# Substitutions in a nanobody directed at Rpo4

The target was the archaeal DNA-directed RNA polymerase subunit Rpo4.

Target sequence: MAKYLTLAEVKDILREENEKRDLNSLQKSALAHAEEFAKLSAEDSRKLVEELMQLDFVDERHAVKIADILPIHPDQVRVLYTKEKIVLPPEDIKKILDIVAKYI

Starting nanobody, numbered sequentially along the chain: EVQLVESGGGLVQAGDSLRLSCTASGRTSSINRMAWFRQAPGKEREFVSVIVLVLDITDYADSVRGRFSISADSAKNTVYLQMNSLKPEDTAVYYCAVVGLGRATKSTLEKKVTHWGQGTQVTVSS

Backbone model:
Amino acid sequence: MAKYLTLAEVKDILREENEKRDLNSLQKSALAHAEEFAKLSAEDSRKLVEELMQLDFVDERHAVKIADILPIHPDQVRVLYTKEKIVLPPEDIKKILDIVAKYI
Amino acid sequence: EVQLVESGGGLVQAGDSLRLSCTASGRTSSINRMAWFRQAPGKEREFVSVIVLVLDITDYADSVRGRFSISADSAKNTVYLQMNSLKPEDTAVYYCAVVGLGRATKSTLEKKVTHWGQGTQVTVSS
Repeated sequence: MAKYLTLAEVKDILREENEKRDLNSLQKSALAHAEEFAKLSAEDSRKLVEELMQLDFVDERHAVKIADILPIHPDQVRVLYTKEKIVLPPEDIKKILDIVAKYI
Repeated sequence: EVQLVESGGGLVQAGDSLRLSCTASGRTSSINRMAWFRQAPGKEREFVSVIVLVLDITDYADSVRGRFSISADSAKNTVYLQMNSLKPEDTAVYYCAVVGLGRATKSTLEKKVTHWGQGTQVTVSS
């Protein structure tokens, strides 16, 4: 089961919930953020996450971040891994960028 | 491919409790929303409950609200339906379902189902 949601997924889910009842303040903030920054459809964002996770070095947490950011430069990928003390080889960064390029 | 297996059905007395389980296997990382439906003999299949997994947003049919509770254990790839204060009217085959994202009402949610389980029988005798 999914452990993380993309911003596009958060947007769709919270819009649907808001049709049923008023959102609380945390939900309102999350929806506002997701509406501003979500780039792909929820369906395409999840497809991208699944494709990225076919790489054995990409977990769901990073796949979701990559799907939200849609990096086009190696530096954008490197920044996502910096706090975790992981240095991806250039070949692995290229694999990520090649997958993301399908969705831009 | 996703497969869903329901379990926990059976024969119980009115007023009893029962917990159904639905375990998913295969490509489970794409599952964001799951639901329970039920079908009584001679009736159309009806919505029972839905959960959005990560956000833990739940909803229920009016006929079960306050008596049934949906929950999930993502580590076990399992969704549960806790059924309390069971009535003979709750007798049905209960189906677990994966529901795609998208706008739906309680009456149209079934149109968004992408995968069904085989069902588990619940029989409530008076």

All structures and changes in binding were predicted by a computational model, and none was measured.

## Round 1: S30A

In the binder's CDR1, S30 lay against target E50 and hydrogen-bonded to it through the backbone. Alanine left predicted affinity essentially unchanged, and the starting design remained the incumbent. A30 still touched E50 without that bond, while binder D59 gained a salt bridge to target R21. The serine hydroxyl appeared dispensable.

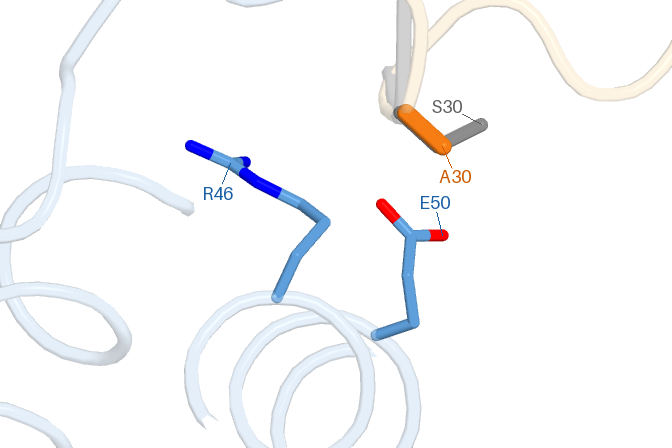
S30A is shown with the old side chain in gray, the new one in orange, and target R46 and E50 in blue. The close-ups each come from a single predicted structure, whose polar contacts are dashed; the text goes by what most predictions agree on, which may be fewer bonds.

## Round 2: S30T+L53S

These substitutions replaced S30, beside target E50, and CDR2's L53, which rested on target M1. Predicted affinity held level, and neither was kept. T30 stayed against E50, but S53 only grazed M1. Binder A72 came into contact with M1, one of several shifts that may have offset the lost packing.

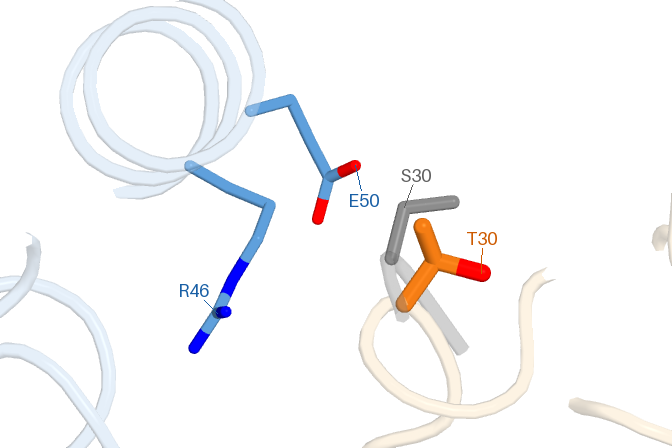
S30T is shown with target R46 and E50.

## Round 3: M34W

Binder M34 in CDR1 packed against target M1. With tryptophan there, predicted affinity fell, so methionine stayed. The variant could not be placed reliably on the target. A rigid indole may be too bulky for a space that a flexible methionine shared with M1.

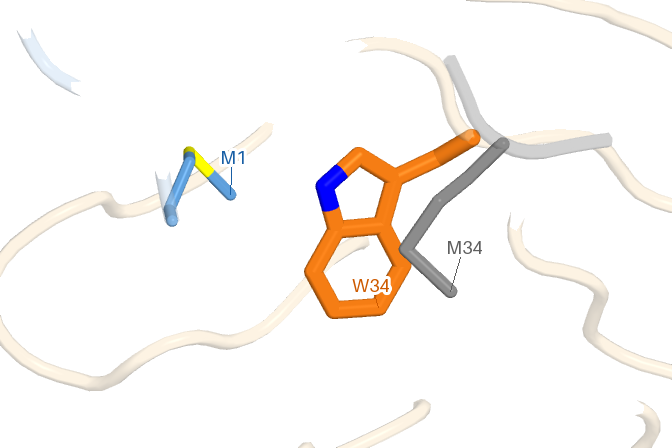
M34W is shown with target M1.

## Round 4: I31S

The backbone of binder I31 formed a hydrogen bond with that of target A2. Serine made no appreciable difference to predicted affinity and was not retained. S31 scarcely reached A2, and hydrogen bonds from binder T28 to target M1 and binder N32 to target E9 were lost. The contacts did not explain why this cost so little.

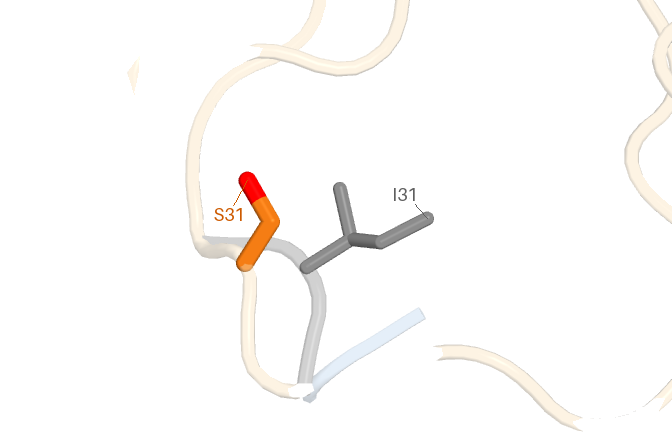
I31S is shown with no target residue near enough to draw.

## Round 5: T28S

In CDR1, T28 hydrogen-bonded to the backbone of target M1 through both its main chain and its side chain. Predicted affinity was about the same with serine, and the incumbent stood. S28 kept both bonds, suggesting that threonine's extra methyl group contributed little.

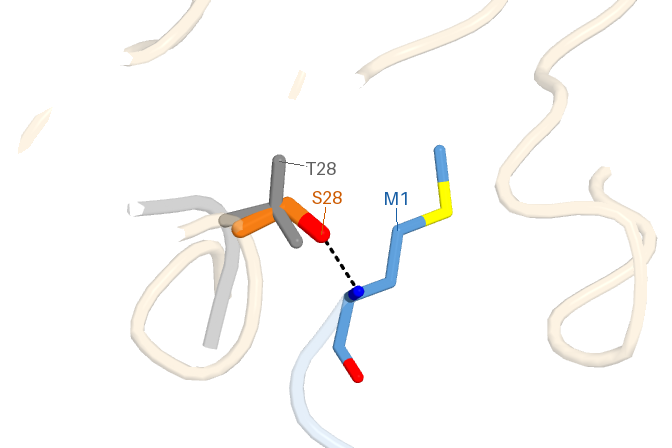
T28S is shown with target M1.

## Round 6: G102S

G102, in the binder's CDR3, only brushed target E16. Predicted affinity rose with serine, and this variant became the incumbent.

S102 itself made no steady contact with the target. Elsewhere, binder K112 gained a salt bridge to target E16 and binder D59 one to target R21, while binder R103 lost its bridge to target E19. Serine is less flexible than glycine and may have favored a better loop shape. The D59 bridge had also appeared in neutral rounds, so it was unlikely to explain the gain alone.

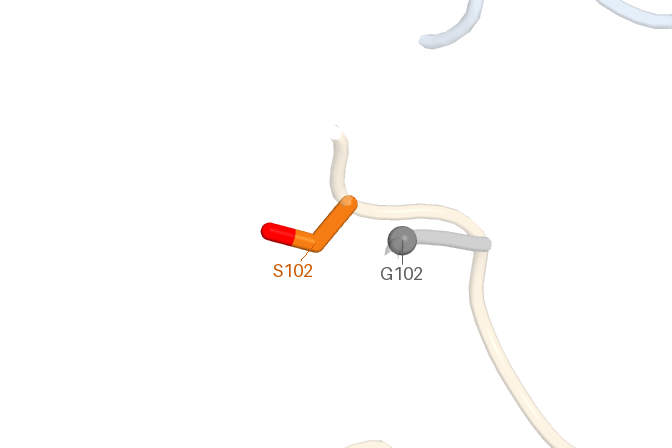
G102S is shown with no target residue within drawing range.

## Round 7: R103H

In the incumbent, CDR3's R103 had no lasting partner on the target. Histidine brought no real change in predicted affinity and was set aside. H103 made only glancing contact with target D12 and S41, consistent with a position that contributed little in this design.

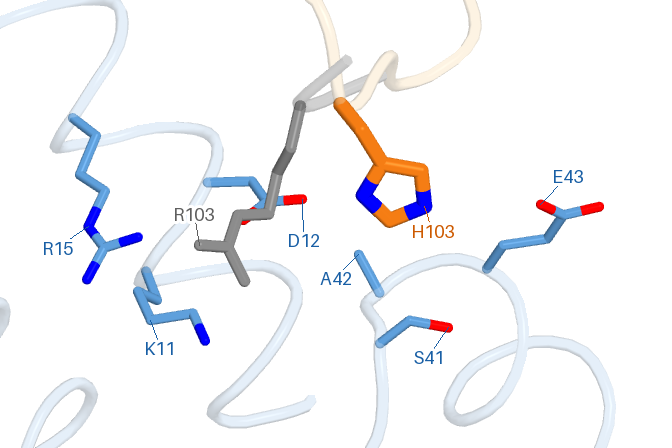
R103H is shown with nearby target residues, including D12, S41 and E43.

## Round 8: S30E

Binder S30 now rested against target R46 and hydrogen-bonded to target E50. Predicted affinity fell with glutamate, and serine was retained.

E30 placed a negative charge close to E50, and binder R27 lost its salt bridge to that residue. Farther away, binder K112 parted from target E16 while binder R103 regained target E19. Since uncharged alanine and threonine had been tolerated here, charge repulsion was the likely cause.

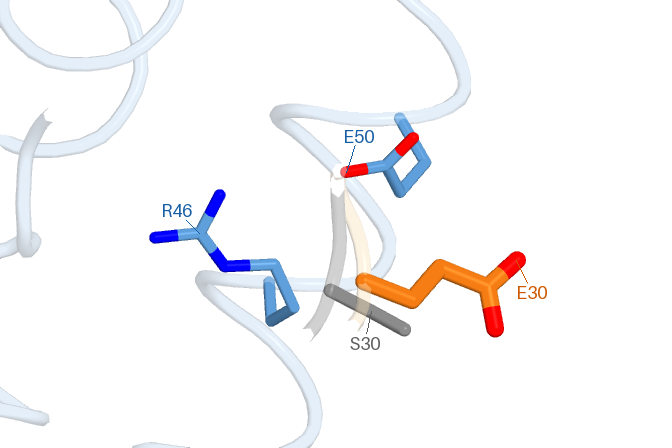
S30E is shown with target R46 and E50.

## Round 9: N32F+K111E

N32 in CDR1 touched target L5 and hydrogen-bonded to target E9, whereas K111 in CDR3 had no steady target contact. Together the substitutions produced a rise in predicted affinity, and both passed into the incumbent.

F32 packed against target I13, E111 remained without a partner, and binder L101 lost contact with target E9. Covering a hydrophobic helix residue with an aromatic ring plausibly outweighed the lost hydrogen bond. Neither substitution was tried alone, however, so the credit could not be divided.

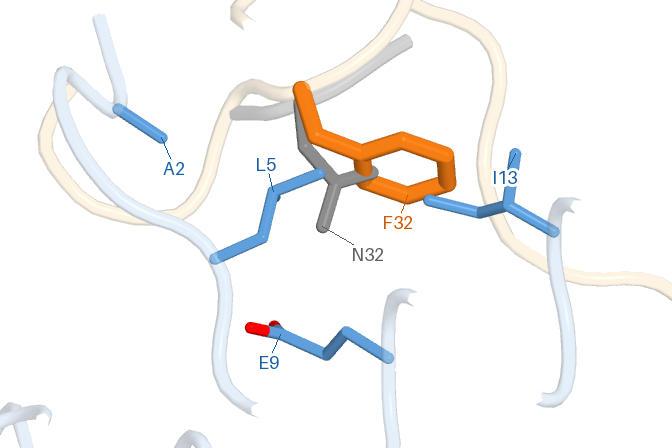
N32F is shown with target A2, L5, E9 and I13.

## Round 10: L55V

L55 in CDR2 nestled among target L5, I13 and L14. When valine took its place, predicted affinity fell, and the incumbent stood. V55 hardly reached L5 and no longer met the other two. Valine is also hydrophobic, so this patch probably required leucine's extra length.

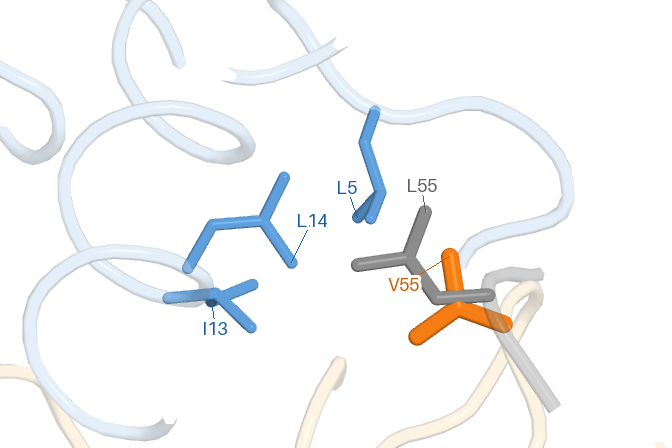
L55V is shown with target L5, I13 and L14.

## Round 11: L55D+I57Y

This pair replaced binder L55, in the same hydrophobic patch, and its CDR2 neighbor I57, which lay against target E17. Predicted affinity fell sharply, and both were discarded. No dependable pose emerged. Burying a carboxylate among nonpolar side chains would be costly, although the bulkier tyrosine may also have contributed.

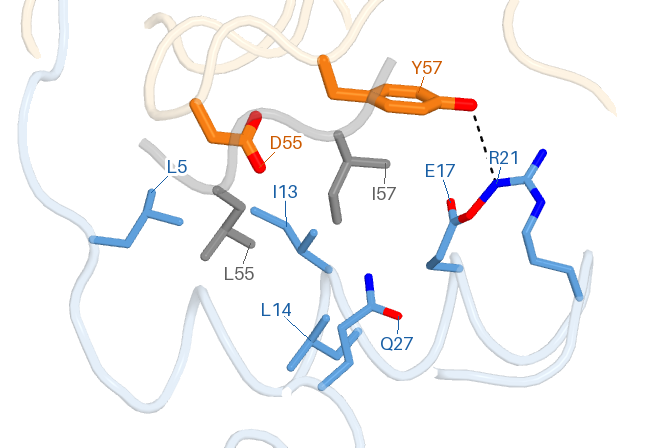
L55D+I57Y is shown with target L5, I13, L14, E17, R21 and Q27.

## Round 12: S30K+V54Q

Binder S30 touched target R46, while V54 in CDR2 lay along target K3, Y4 and L5. A large fall in predicted affinity followed, leaving the incumbent in place.

K30 formed a salt bridge with target E50. Q54 touched K3 and hydrogen-bonded to its backbone, but lacked valine's contacts with Y4 and L5. New polar bonds must repay the cost of shedding water, and these may not have made up for the lost packing. The pairing left the responsibility uncertain.

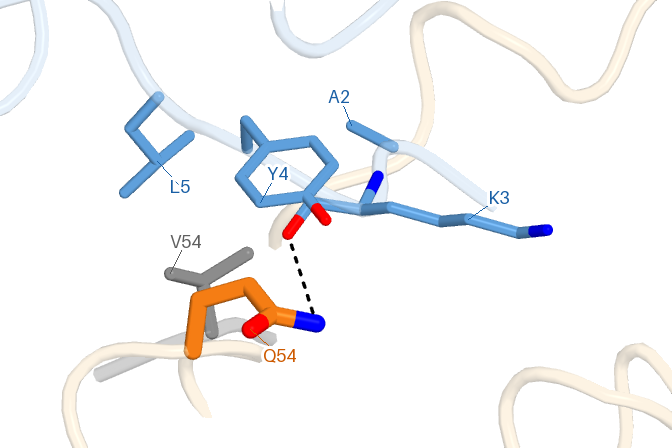
V54Q is shown with target A2, K3, Y4 and L5.

## Round 13: S102G

This substitution restored the original glycine in CDR3, where S102 now lightly touched target E16. Predicted affinity fell steeply, so serine stayed.

G102 grazed E16 much as serine had. Binder K112 lost its salt bridge to E16, however, and new contacts from binder L101 and A104 evidently did not compensate. Together with round 6, this suggested that serine worked indirectly, by holding the loop in an arrangement that brought K112 to E16.

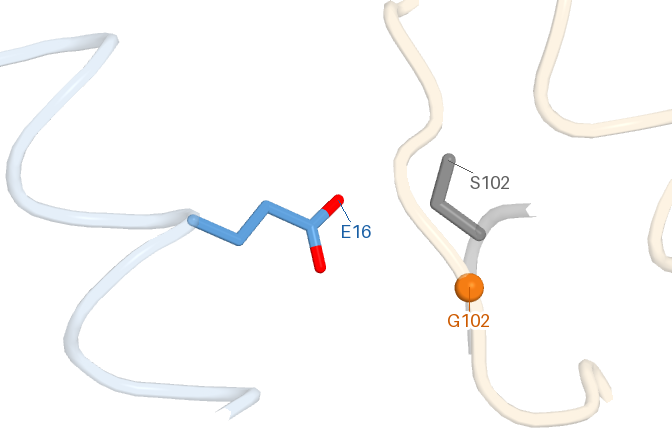
S102G is shown with target E16.

## Round 14: S30Q+L55N

Amide side chains replaced binder S30, against target R46, and binder L55, among target L5, I13 and L14. Predicted affinity fell far below the incumbent's, and the pair was dropped. The variant had no reliable pose. Glutamine's share was unknown, but the result fitted the other substitutions at position 55, suggesting that even an uncharged polar group suited the patch poorly.

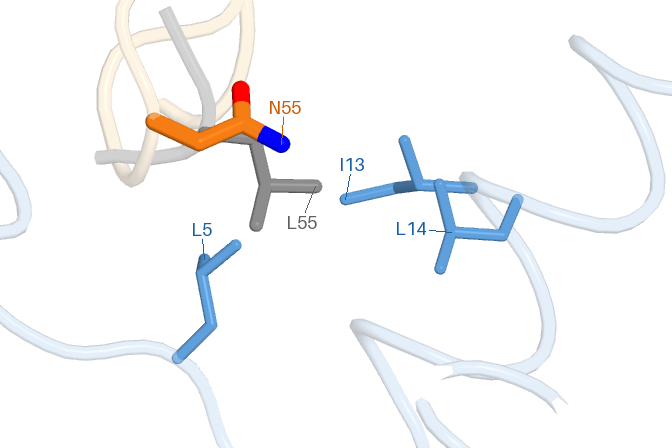
L55N is shown with target L5, I13 and L14, the variant overlaid on the earlier design's pose.

## Round 15: I31V+R33P

In CDR1, I31 touched target M1 and shared a backbone hydrogen bond with target A2, while R33 formed a salt bridge with target E16. The fall in predicted affinity was large, and neither substitution was kept.

The model found no trustworthy placement. Proline removes both the positive charge and a backbone hydrogen-bond donor, and it may have distorted the loop, though its effect was not separated from valine's.

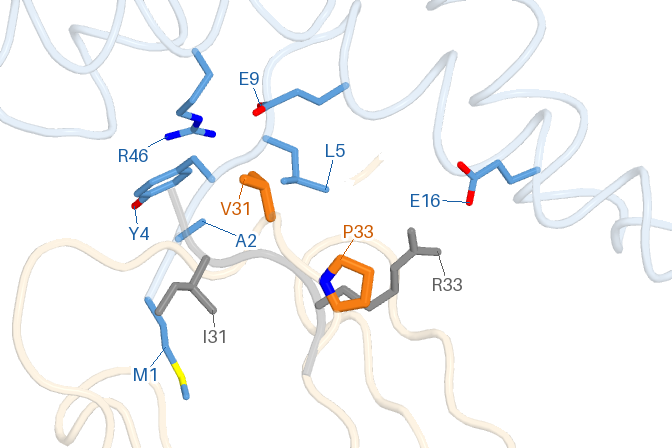
I31V+R33P is overlaid on the earlier design's pose, with target residues including M1, A2 and E16.

## Round 16: L109Y

L109 in CDR3 had no consistent contact with the target. With tyrosine, predicted affinity rose, and the variant became the incumbent.

Y109 lay against target E17 and K20 and hydrogen-bonded to target E17 and R21. Binder R33 gained a salt bridge to E17, binder V52 shifted from target I13 to E17, and binder I57 reached target Q27. Tyrosine probably suited this charged surface because its ring could cover the hydrocarbon stems of long side chains while its hydroxyl engaged their polar tips.

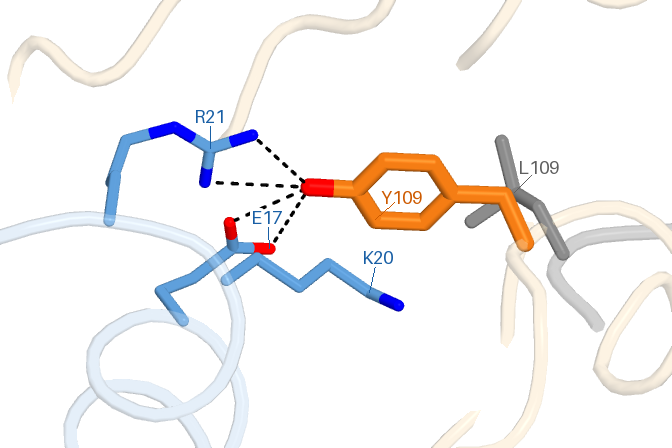
L109Y is shown with target E17, K20 and R21.

## Round 17: D59N+G100P

D59 in CDR2 lay against target R21 and formed a salt bridge with it, while G100 in CDR3 skimmed target E16. Predicted affinity fell heavily, and the incumbent was retained.

Neither new residue held a steady target contact. Binder I57 left target E17, binder S102 lost a backbone hydrogen bond to E16, and binder Y109 lost its bond to R21, although binder F32 packed more widely. The missing charge, a loop constrained by proline, or both could have been responsible.

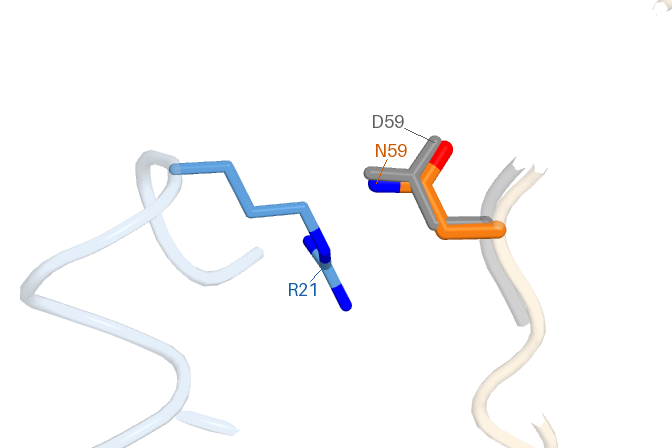
D59N is shown with target R21.

## Round 18: Y109R

Binder Y109 engaged target E17, K20 and R21. Arginine caused a steep fall in predicted affinity, so tyrosine stayed. R109 found no stable partner, and the contacts that binder R33, V52 and I57 had gained in round 16 disappeared. Length and hydrogen-bonding ability were apparently insufficient, and K20 and R21 may have repelled the positive charge.

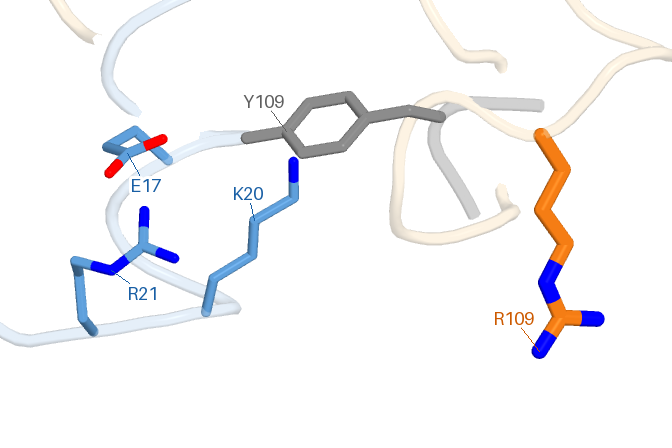
Y109R is shown with target E17, K20 and R21.

## The final design and what the predictions favored

The best design was the incumbent from round 16, carrying N32F+G102S+L109Y+K111E. Its predicted affinity was far above that of the start, and its interface was modelled with confidence.

Final sequence: EVQLVESGGGLVQAGDSLRLSCTASGRTSSIFRMAWFRQAPGKEREFVSVIVLVLDITDYADSVRGRFSISADSAKNTVYLQMNSLKPEDTAVYYCAVVGLSRATKSTYEEKVTHWGQGTQVTVSS

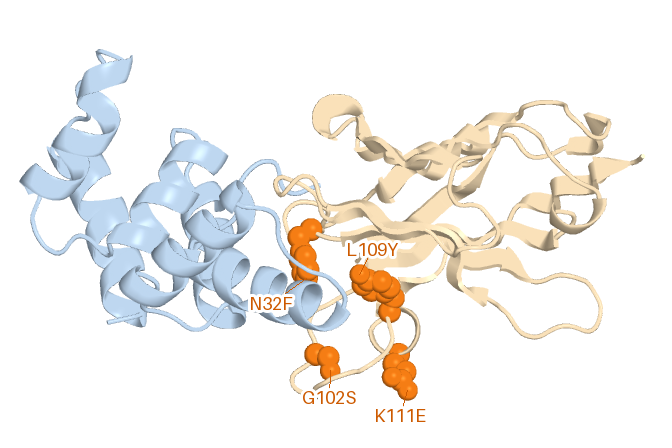
The final complex is shown with the target in pale blue, the binder in pale orange, and side chains that differ from the start as orange spheres.

At the target's N-terminus, the predictions favored backbone pairing of binder T28 and I31 with target M1 and A2, with nonpolar side chains around M1. The adjoining hydrophobic surface was best served by leucine at binder position 55, long enough to reach target L5, I13 and L14. It was flanked by binder V54 and F32, the latter tested only alongside E111.

Along the target's charged stretch, the predictions favored complementary charges, with binder R33 facing target E16 and E17, binder K112 facing E16, and binder D59 facing target R21. They also favored tyrosine at binder position 109 and serine at 102, which probably shaped CDR3.

Binder positions 28 and 30 tolerated small neutral residues, and 103 accepted histidine. The predictions argued against a shorter side chain at 55, tryptophan at 34, arginine at 109, glycine at 102 and a negative charge beside target E50. On the weaker evidence of paired substitutions, they also disfavored polar residues at binder positions 54 and 55, loss of the charge at 59, and proline at 33 or 100.